Student: The target is a 2Fe-2S iron-sulfur cluster binding domain-containing protein from Bacillales. Its site combines a loop rich in glycine and cysteine with nearby helices.

Target: MAKIQFQTSGKVVEFEAGVETNLLASAIRNNAELPYKCGGGLCGTCKIHVEEGAENLTKIRKHETHRLTEEQLANGYRLACMSFATGDVKVTWDGNVKVKENAKLKAHWESK

Starting nanobody: QVQLVETGGGLVQPGGSLRLSCTASGFSSRDVFRTWYRQAPGKQRELVAVINTLVDIPNYTDSVRGRFTISRDNTKNMVYLQMNSLKPEDTAVYYCNVMDSDSWGQGTQVTVSS

Folding the sequences together gives this model.
Amino acid sequence: MAKIQFQTSGKVVEFEAGVETNLLASAIRNNAELPYKCGGGLCGTCKIHVEEGAENLTKIRKHETHRLTEEQLANGYRLACMSFATGDVKVTWDGNVKVKENAKLKAHWESK
Amino acid sequence: QVQLVETGGGLVQPGGSLRLSCTASGFSSRDVFRTWYRQAPGKQRELVAVINTLVDIPNYTDSVRGRFTISRDNTKNMVYLQMNSLKPEDTAVYYCNVMDSDSWGQGTQVTVSS
């Protein structure tokens, strides 16, 4: 099994290794709280940063270059809706929303 | 190789409706988006609607939101565009595609005229 770690929300999604698994679809189906608007690469809202496992993501799509600069792509930014994982990967995104989604983890840590 | 066939266009009065159909074949497992574009005379081709077929999330350009509906039939690889409340500015040749494809069908003409 392989894992997609949506680090900003703390959600981890397991999937069959080698099976191309869309990052946005995985996030939506598993309530990982990844922001999105268009679902189809139109707006850039599903922009993520790949912390680990970039080699396990499918190649940068032509349409991604319409929303992300060459510098952003070189620095590990991708559009989740255009990216498929085949192995372990860890991603983050702009955390403006993450404070709301991690109350369970905060409560757990505070009880320790 | 991607092949695209659009049908369902026609002449309709303002306020009318049309339903466009798209048959797409030859796409890969990564081609999870289905799109509709349109091109009016003298203008660039513009995106109208997109659907992410993995999660069935549609999106639309603002000028058609609330009037057009993109949908699909998974069992037949068919994509539809239901166009309601048509306006003269919707007059264009309509094209379907699978995102990032440089291959285009012939399109289907939609003409909205009183």
């Amino acid at each position: 099994m392989a894992k997609i770690q949506f680090q900003t929300s703390g959600k981890v999604v397991e999937f069959e290794a080698g099976v191309e698994t869309n990052l946005l679809a995985s996030a939506i189906r598993n309530n990982a709280e990844l922001p999105y608007k268009c679902g189809g690469g139109l707006c850039g809202t599903c922009k993520i940063h790949v912390e680990e496992g970039a080699e396990n993501l499918t190649k940068i799509r032509k349409h991604e270059t319409h929303r992300l600069t060459e510098e952003q792509l070189a620095n590990g930014y991708r559009l989740a809706c255009m990216s498929f994982a085949t192995g372990d990967v860890k991603v983050t995104w702009d955390g403006n929303v993450k404070v709301k989604e991690n109350a369970k983890l905060k409560a757990h840590w505070e009880s320790k | 190789q991607v092949q695209l066939v659009e049908t369902g266009g026609g002449l309709v009065q303002p306020g009318g409706s049309l339903r466009l159909s798209c048959t797409a074949s030859g796409f890969s497992s990564r081609d999870v988006f289905r799109t509709w574009y349109r091109q009016a005379p003298g203008k660039q081709r513009e995106l109208v609607a997109v659907i992410n077929t993995l999660v069935d999330i549609p999106n639309y350009t603002d000028s058609v939101r609330g009037r057009f509906t993109i949908s699909r039939d998974n069992t037949k690889n068919m994509v539809y565009l239901q166009m309601n409340s048509l306006k003269p500015e919707d007059t264009a040749v309509y094209y379907c595609n699978v995102m990032d494809s440089d291959s285009w069908g012939q399109g289907t003409q939609v003409t909205v005229s009183s």

Tutor: Every structure and binding outcome here is a computed prediction, not a measurement. Numbering runs sequentially along each chain, without an antibody scheme.

Student: Is the first round's variant, D100->Q in CDR3, predicted to bind better?

Tutor: No, predicted worse, so the starting design remains the current lead. D100 forms a salt bridge with target R61 and a hydrogen bond to the H63 backbone. Glutamine yields no reliable pose, perhaps because it gives up that charge pairing.

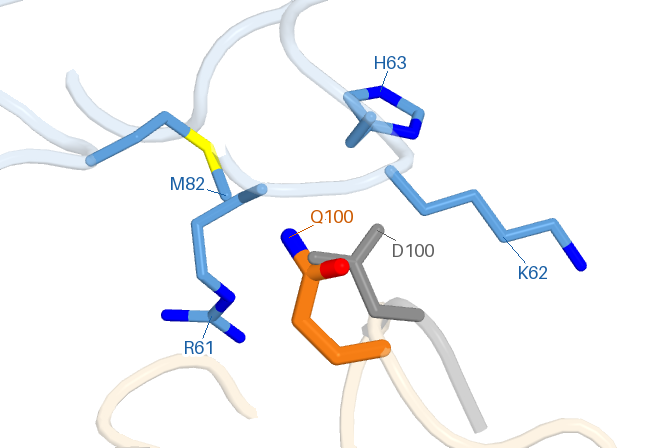
D100->Q overlaid on the earlier pose near target R61, K62 and H63, with the old side chain gray, the new orange and target residues blue. Each close-up shows one of several predicted models, with close polar atoms joined by dashes; the text goes by what most predictions agree on, which may be fewer bonds.

Student: Is F33->W in CDR1 a gain or a loss?

Tutor: A predicted wash, so it isn't kept. Phenylalanine rests against target G40, C81 and M82. Tryptophan keeps M82, reaches R61 and hydrogen-bonds to the G39 backbone, while binder R30 loses its backbone bond to target R61. These changes may cancel.

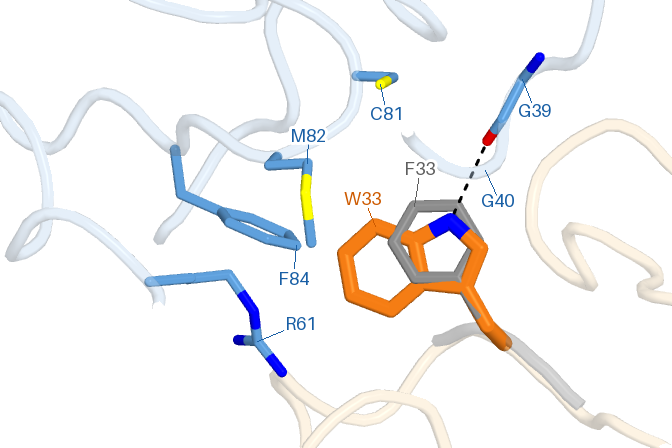
F33->W near target G39, R61 and M82.

Student: Weaker or stronger with P58->T + D100->Y?

Tutor: Predicted much stronger, and this becomes the current lead. The pose shifts, and Y100 trades the salt bridge for a hydrogen bond to the target's G40 backbone and packing against L42 and H63. A ring tipped with a hydroxyl can do both jobs. T58, in CDR2, only grazes target L105 and K106, where proline had no stable contact. This round cannot divide the credit.

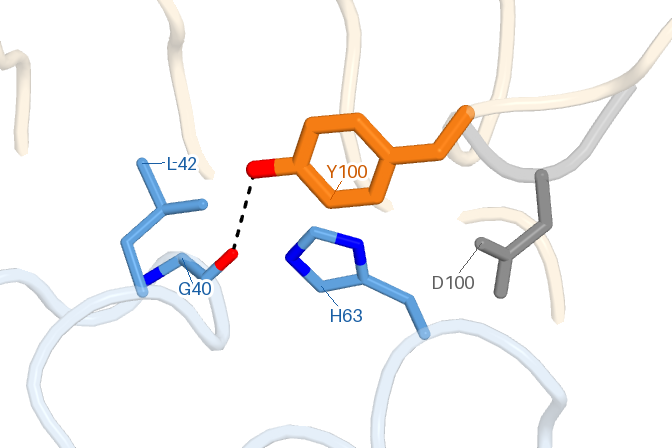
D100->Y near target G40, L42 and H63, with the old binder overlaid on the new pose.

Student: Would you expect S29->L + V55->L to help?

Tutor: No, they should hinder engagement. In CDR1, L29 loses serine's faint contact with target E20 and F84. In CDR2, L55 keeps target A25 but loses I28 as the pose shifts. Leucine may fit that helix less well, though either edit could be responsible.

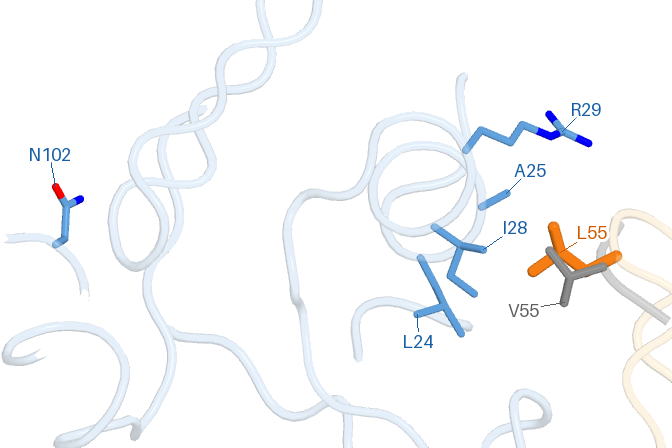
V55->L near target A25 and I28.

Student: F33->Y + Y100->V would impair recognition. True?

Tutor: True, severely, in the prediction. No dependable pose emerges. Valine cannot make tyrosine's bond to target G40, and Y33 brings a hydroxyl to the patch around target M82. Either could hurt.

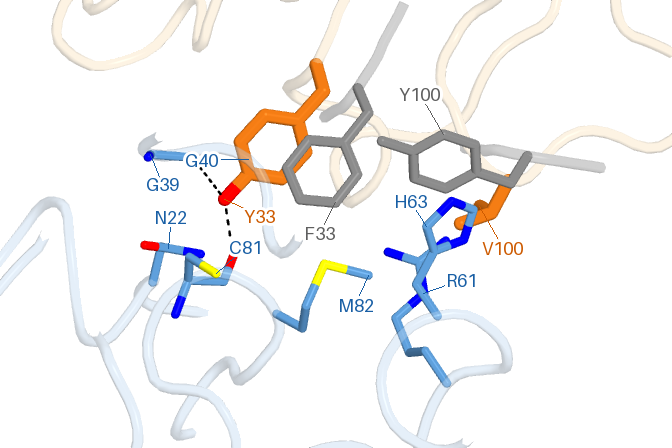
F33->Y + Y100->V near target G40, H63 and M82.

Student: Is D31->I + Y100->L the better binder?

Tutor: No, predicted far worse, with no trustworthy placement. Isoleucine cannot keep CDR1's salt bridge to target R61, and leucine lacks the hydroxyl for target G40. Their separate costs are unknown.

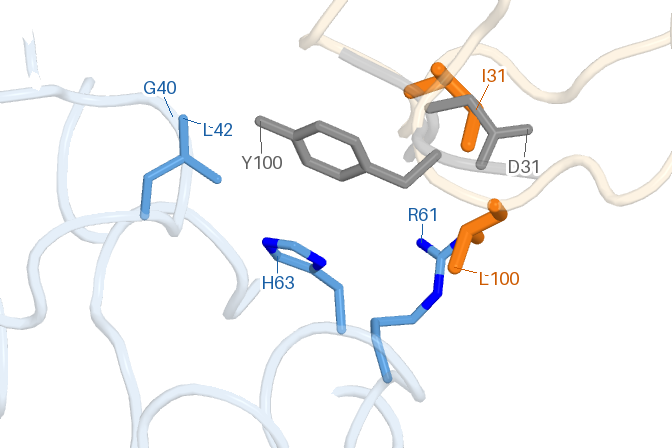
D31->I + Y100->L overlaid on the earlier pose near target G40, L42 and R61.

Student: In your view, is F33->L + L54->V a gain or a loss?

Tutor: A large predicted loss. L33 keeps only target G40. In CDR2, V54 retains the backbone bond to target R29 but loses leucine's packing against N22, A25 and F84. Both smaller side chains seem to underfill the site, and new contacts in the shifted pose don't compensate.

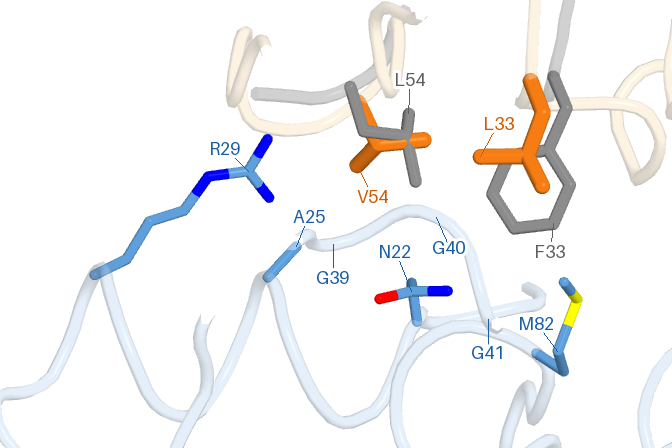
F33->L + L54->V near target N22, A25, G40 and M82.

Student: Weaker or stronger with V50->N + D102->G?

Tutor: Neither, as modelled, so the current lead stands. In CDR2, N50 sits against target L42, which valine only brushes, while G102 drops CDR3's salt bridge to target K62. The effects may offset, or both may be small.

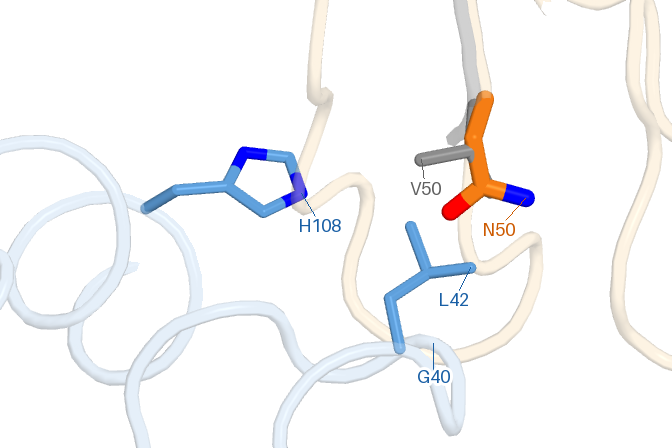
V50->N near target G40 and L42.

Student: Would F33->Y alone help the binder engage?

Tutor: No, it should hinder engagement badly. Phenylalanine's fit against target G40, C81 and M82 gives way to an uncertain pose. Since the larger tryptophan is tolerated in the starting design, the hydroxyl's position or polarity seems a likelier cause than overall bulk.

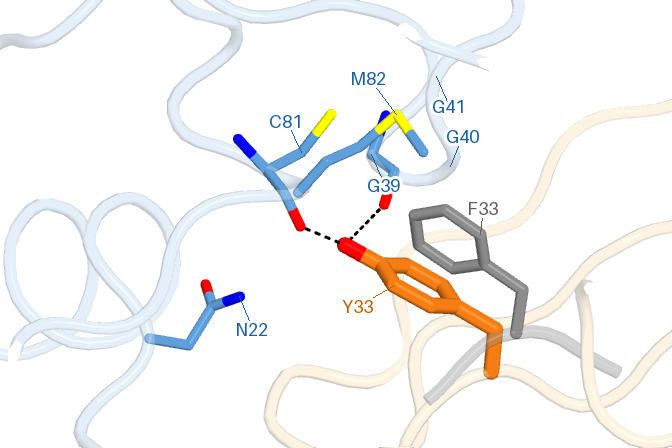
F33->Y near target G40, C81 and M82.

Student: S29->D + I57->S would impair recognition. True?

Tutor: True, predicted recognition falls sharply, leaving no credible pose. I57, in CDR2, lies against target Y36 and G39, which a small polar serine probably covers poorly. D29 might also repel target E20.

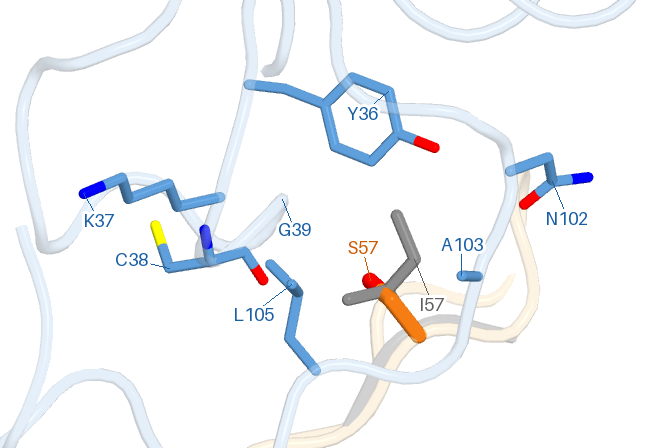
I57->S overlaid on the earlier pose near target Y36 and G39.

Student: Is Y100->T predicted to bind better?

Tutor: No, predicted far worse, without a settled pose. Threonine has a hydroxyl but is probably too short to reach target G40 while covering L42 and H63. This single edit shows that the current lead depends on Y100.

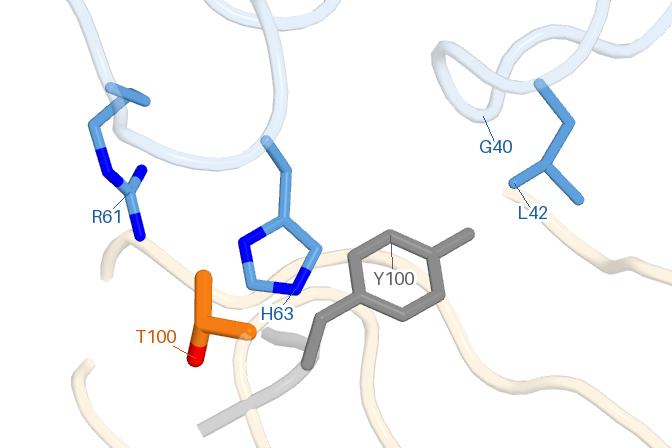
Y100->T near target G40, L42 and H63.

Student: And Y100->N, gain or loss?

Tutor: A large computed loss, with the placement again unresolved. Asparagine can donate a hydrogen bond, but polarity apparently cannot replace the ring's reach and its packing against target L42 and H63.

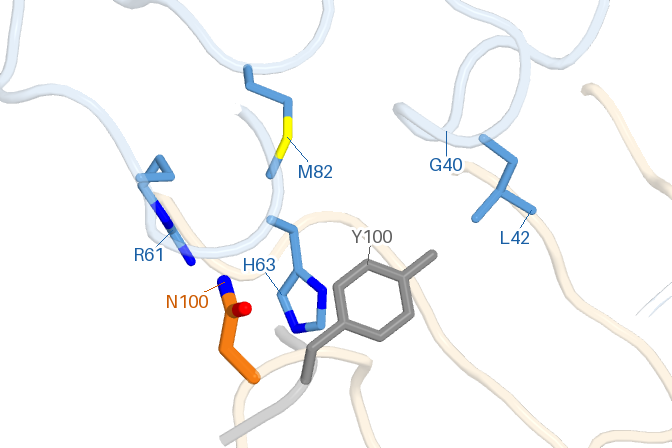
Y100->N near target G40, L42 and H63.

Student: Weaker or stronger with I57->V?

Tutor: Predicted much weaker, with no convincing pose. Isoleucine's extra carbon may complete the fit against target Y36 and G39, but the contacts don't explain so large a drop.

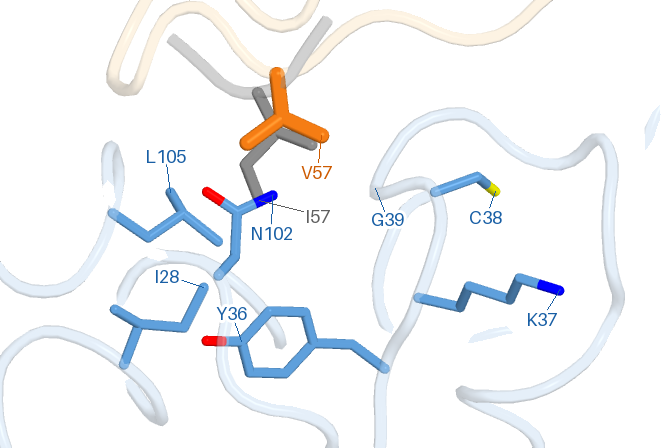
I57->V near target Y36 and G39.

Student: Would you expect L54->H to help?

Tutor: No, it should greatly hinder engagement. Leucine nestles among target N22, A25 and F84, whereas the histidine variant cannot be placed reliably. A flat, polar ring probably suits that patch poorly.

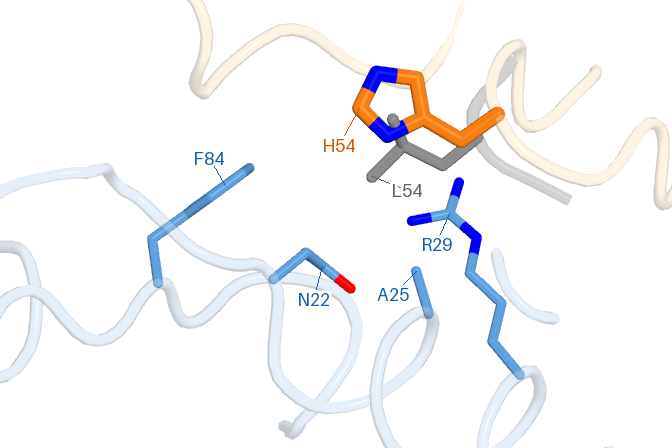
L54->H overlaid on the earlier pose near target N22, A25 and F84.

Student: R30->Y + Y100->D would impair recognition. True?

Tutor: True, recognition is predicted to suffer. In CDR1, Y30 still touches target E20, T58 and F84, but a hydrogen bond replaces the E20 salt bridge. As the pose shifts, D100 pairs with target R61 again and gives up G40 and L42. Either trade could explain the decline.

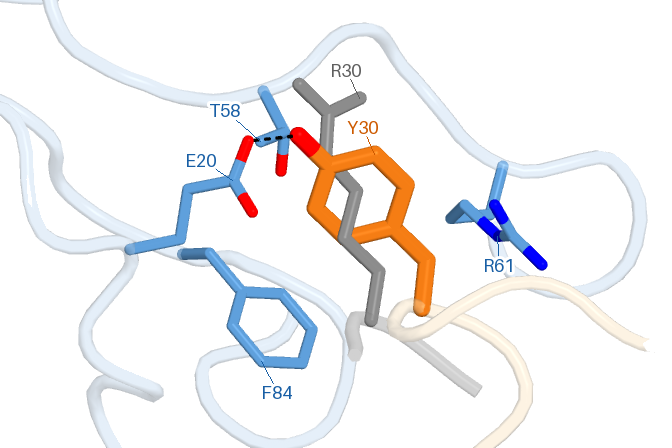
R30->Y near target E20, T58 and F84.

Student: Is V50->L the better binder here?

Tutor: Yes, predicted better, and it becomes the current lead. Valine only skims target L42, while leucine presses against both L42 and G40 in a shifted pose. Its longer nonpolar side chain plausibly fills a gap beside the loop.

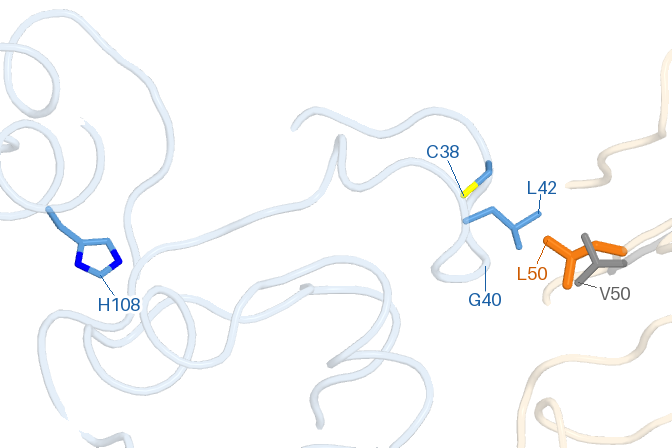
V50->L near target G40 and L42.

Student: Which design is best overall?

Tutor: The one carrying V50->L + P58->T + D100->Y. It is predicted to bind far better than the start, with moderate confidence in its interface.

Final nanobody: QVQLVETGGGLVQPGGSLRLSCTASGFSSRDVFRTWYRQAPGKQRELVALINTLVDITNYTDSVRGRFTISRDNTKNMVYLQMNSLKPEDTAVYYCNVMYSDSWGQGTQVTVSS

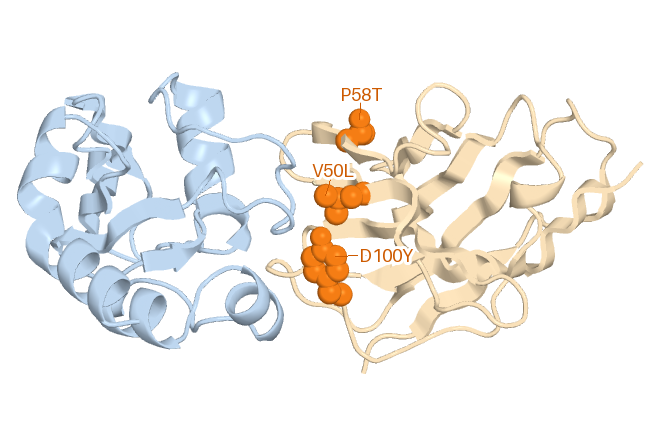
The final complex, with the target pale blue, the binder pale orange and the side chains of binder L50, T58 and Y100 as orange spheres.

Student: What does this target want from a binder?

Tutor: The predictions favor close packing around the target's loop from Y36 to L42. On the binder, that means tyrosine at 100 for packing and a backbone hydrogen bond, phenylalanine at 33, leucine at 50 and isoleucine at 57. Leucine at 54 suits the patch around target A25.

The best design also keeps V55 and the salt bridges from R30 and D31 to target E20 and R61, respectively, though no round isolates these residues or T58. The predictions argue against a hydroxyl on the ring at 33, small replacements for Y100, histidine at 54 and shortening I57 by even one carbon.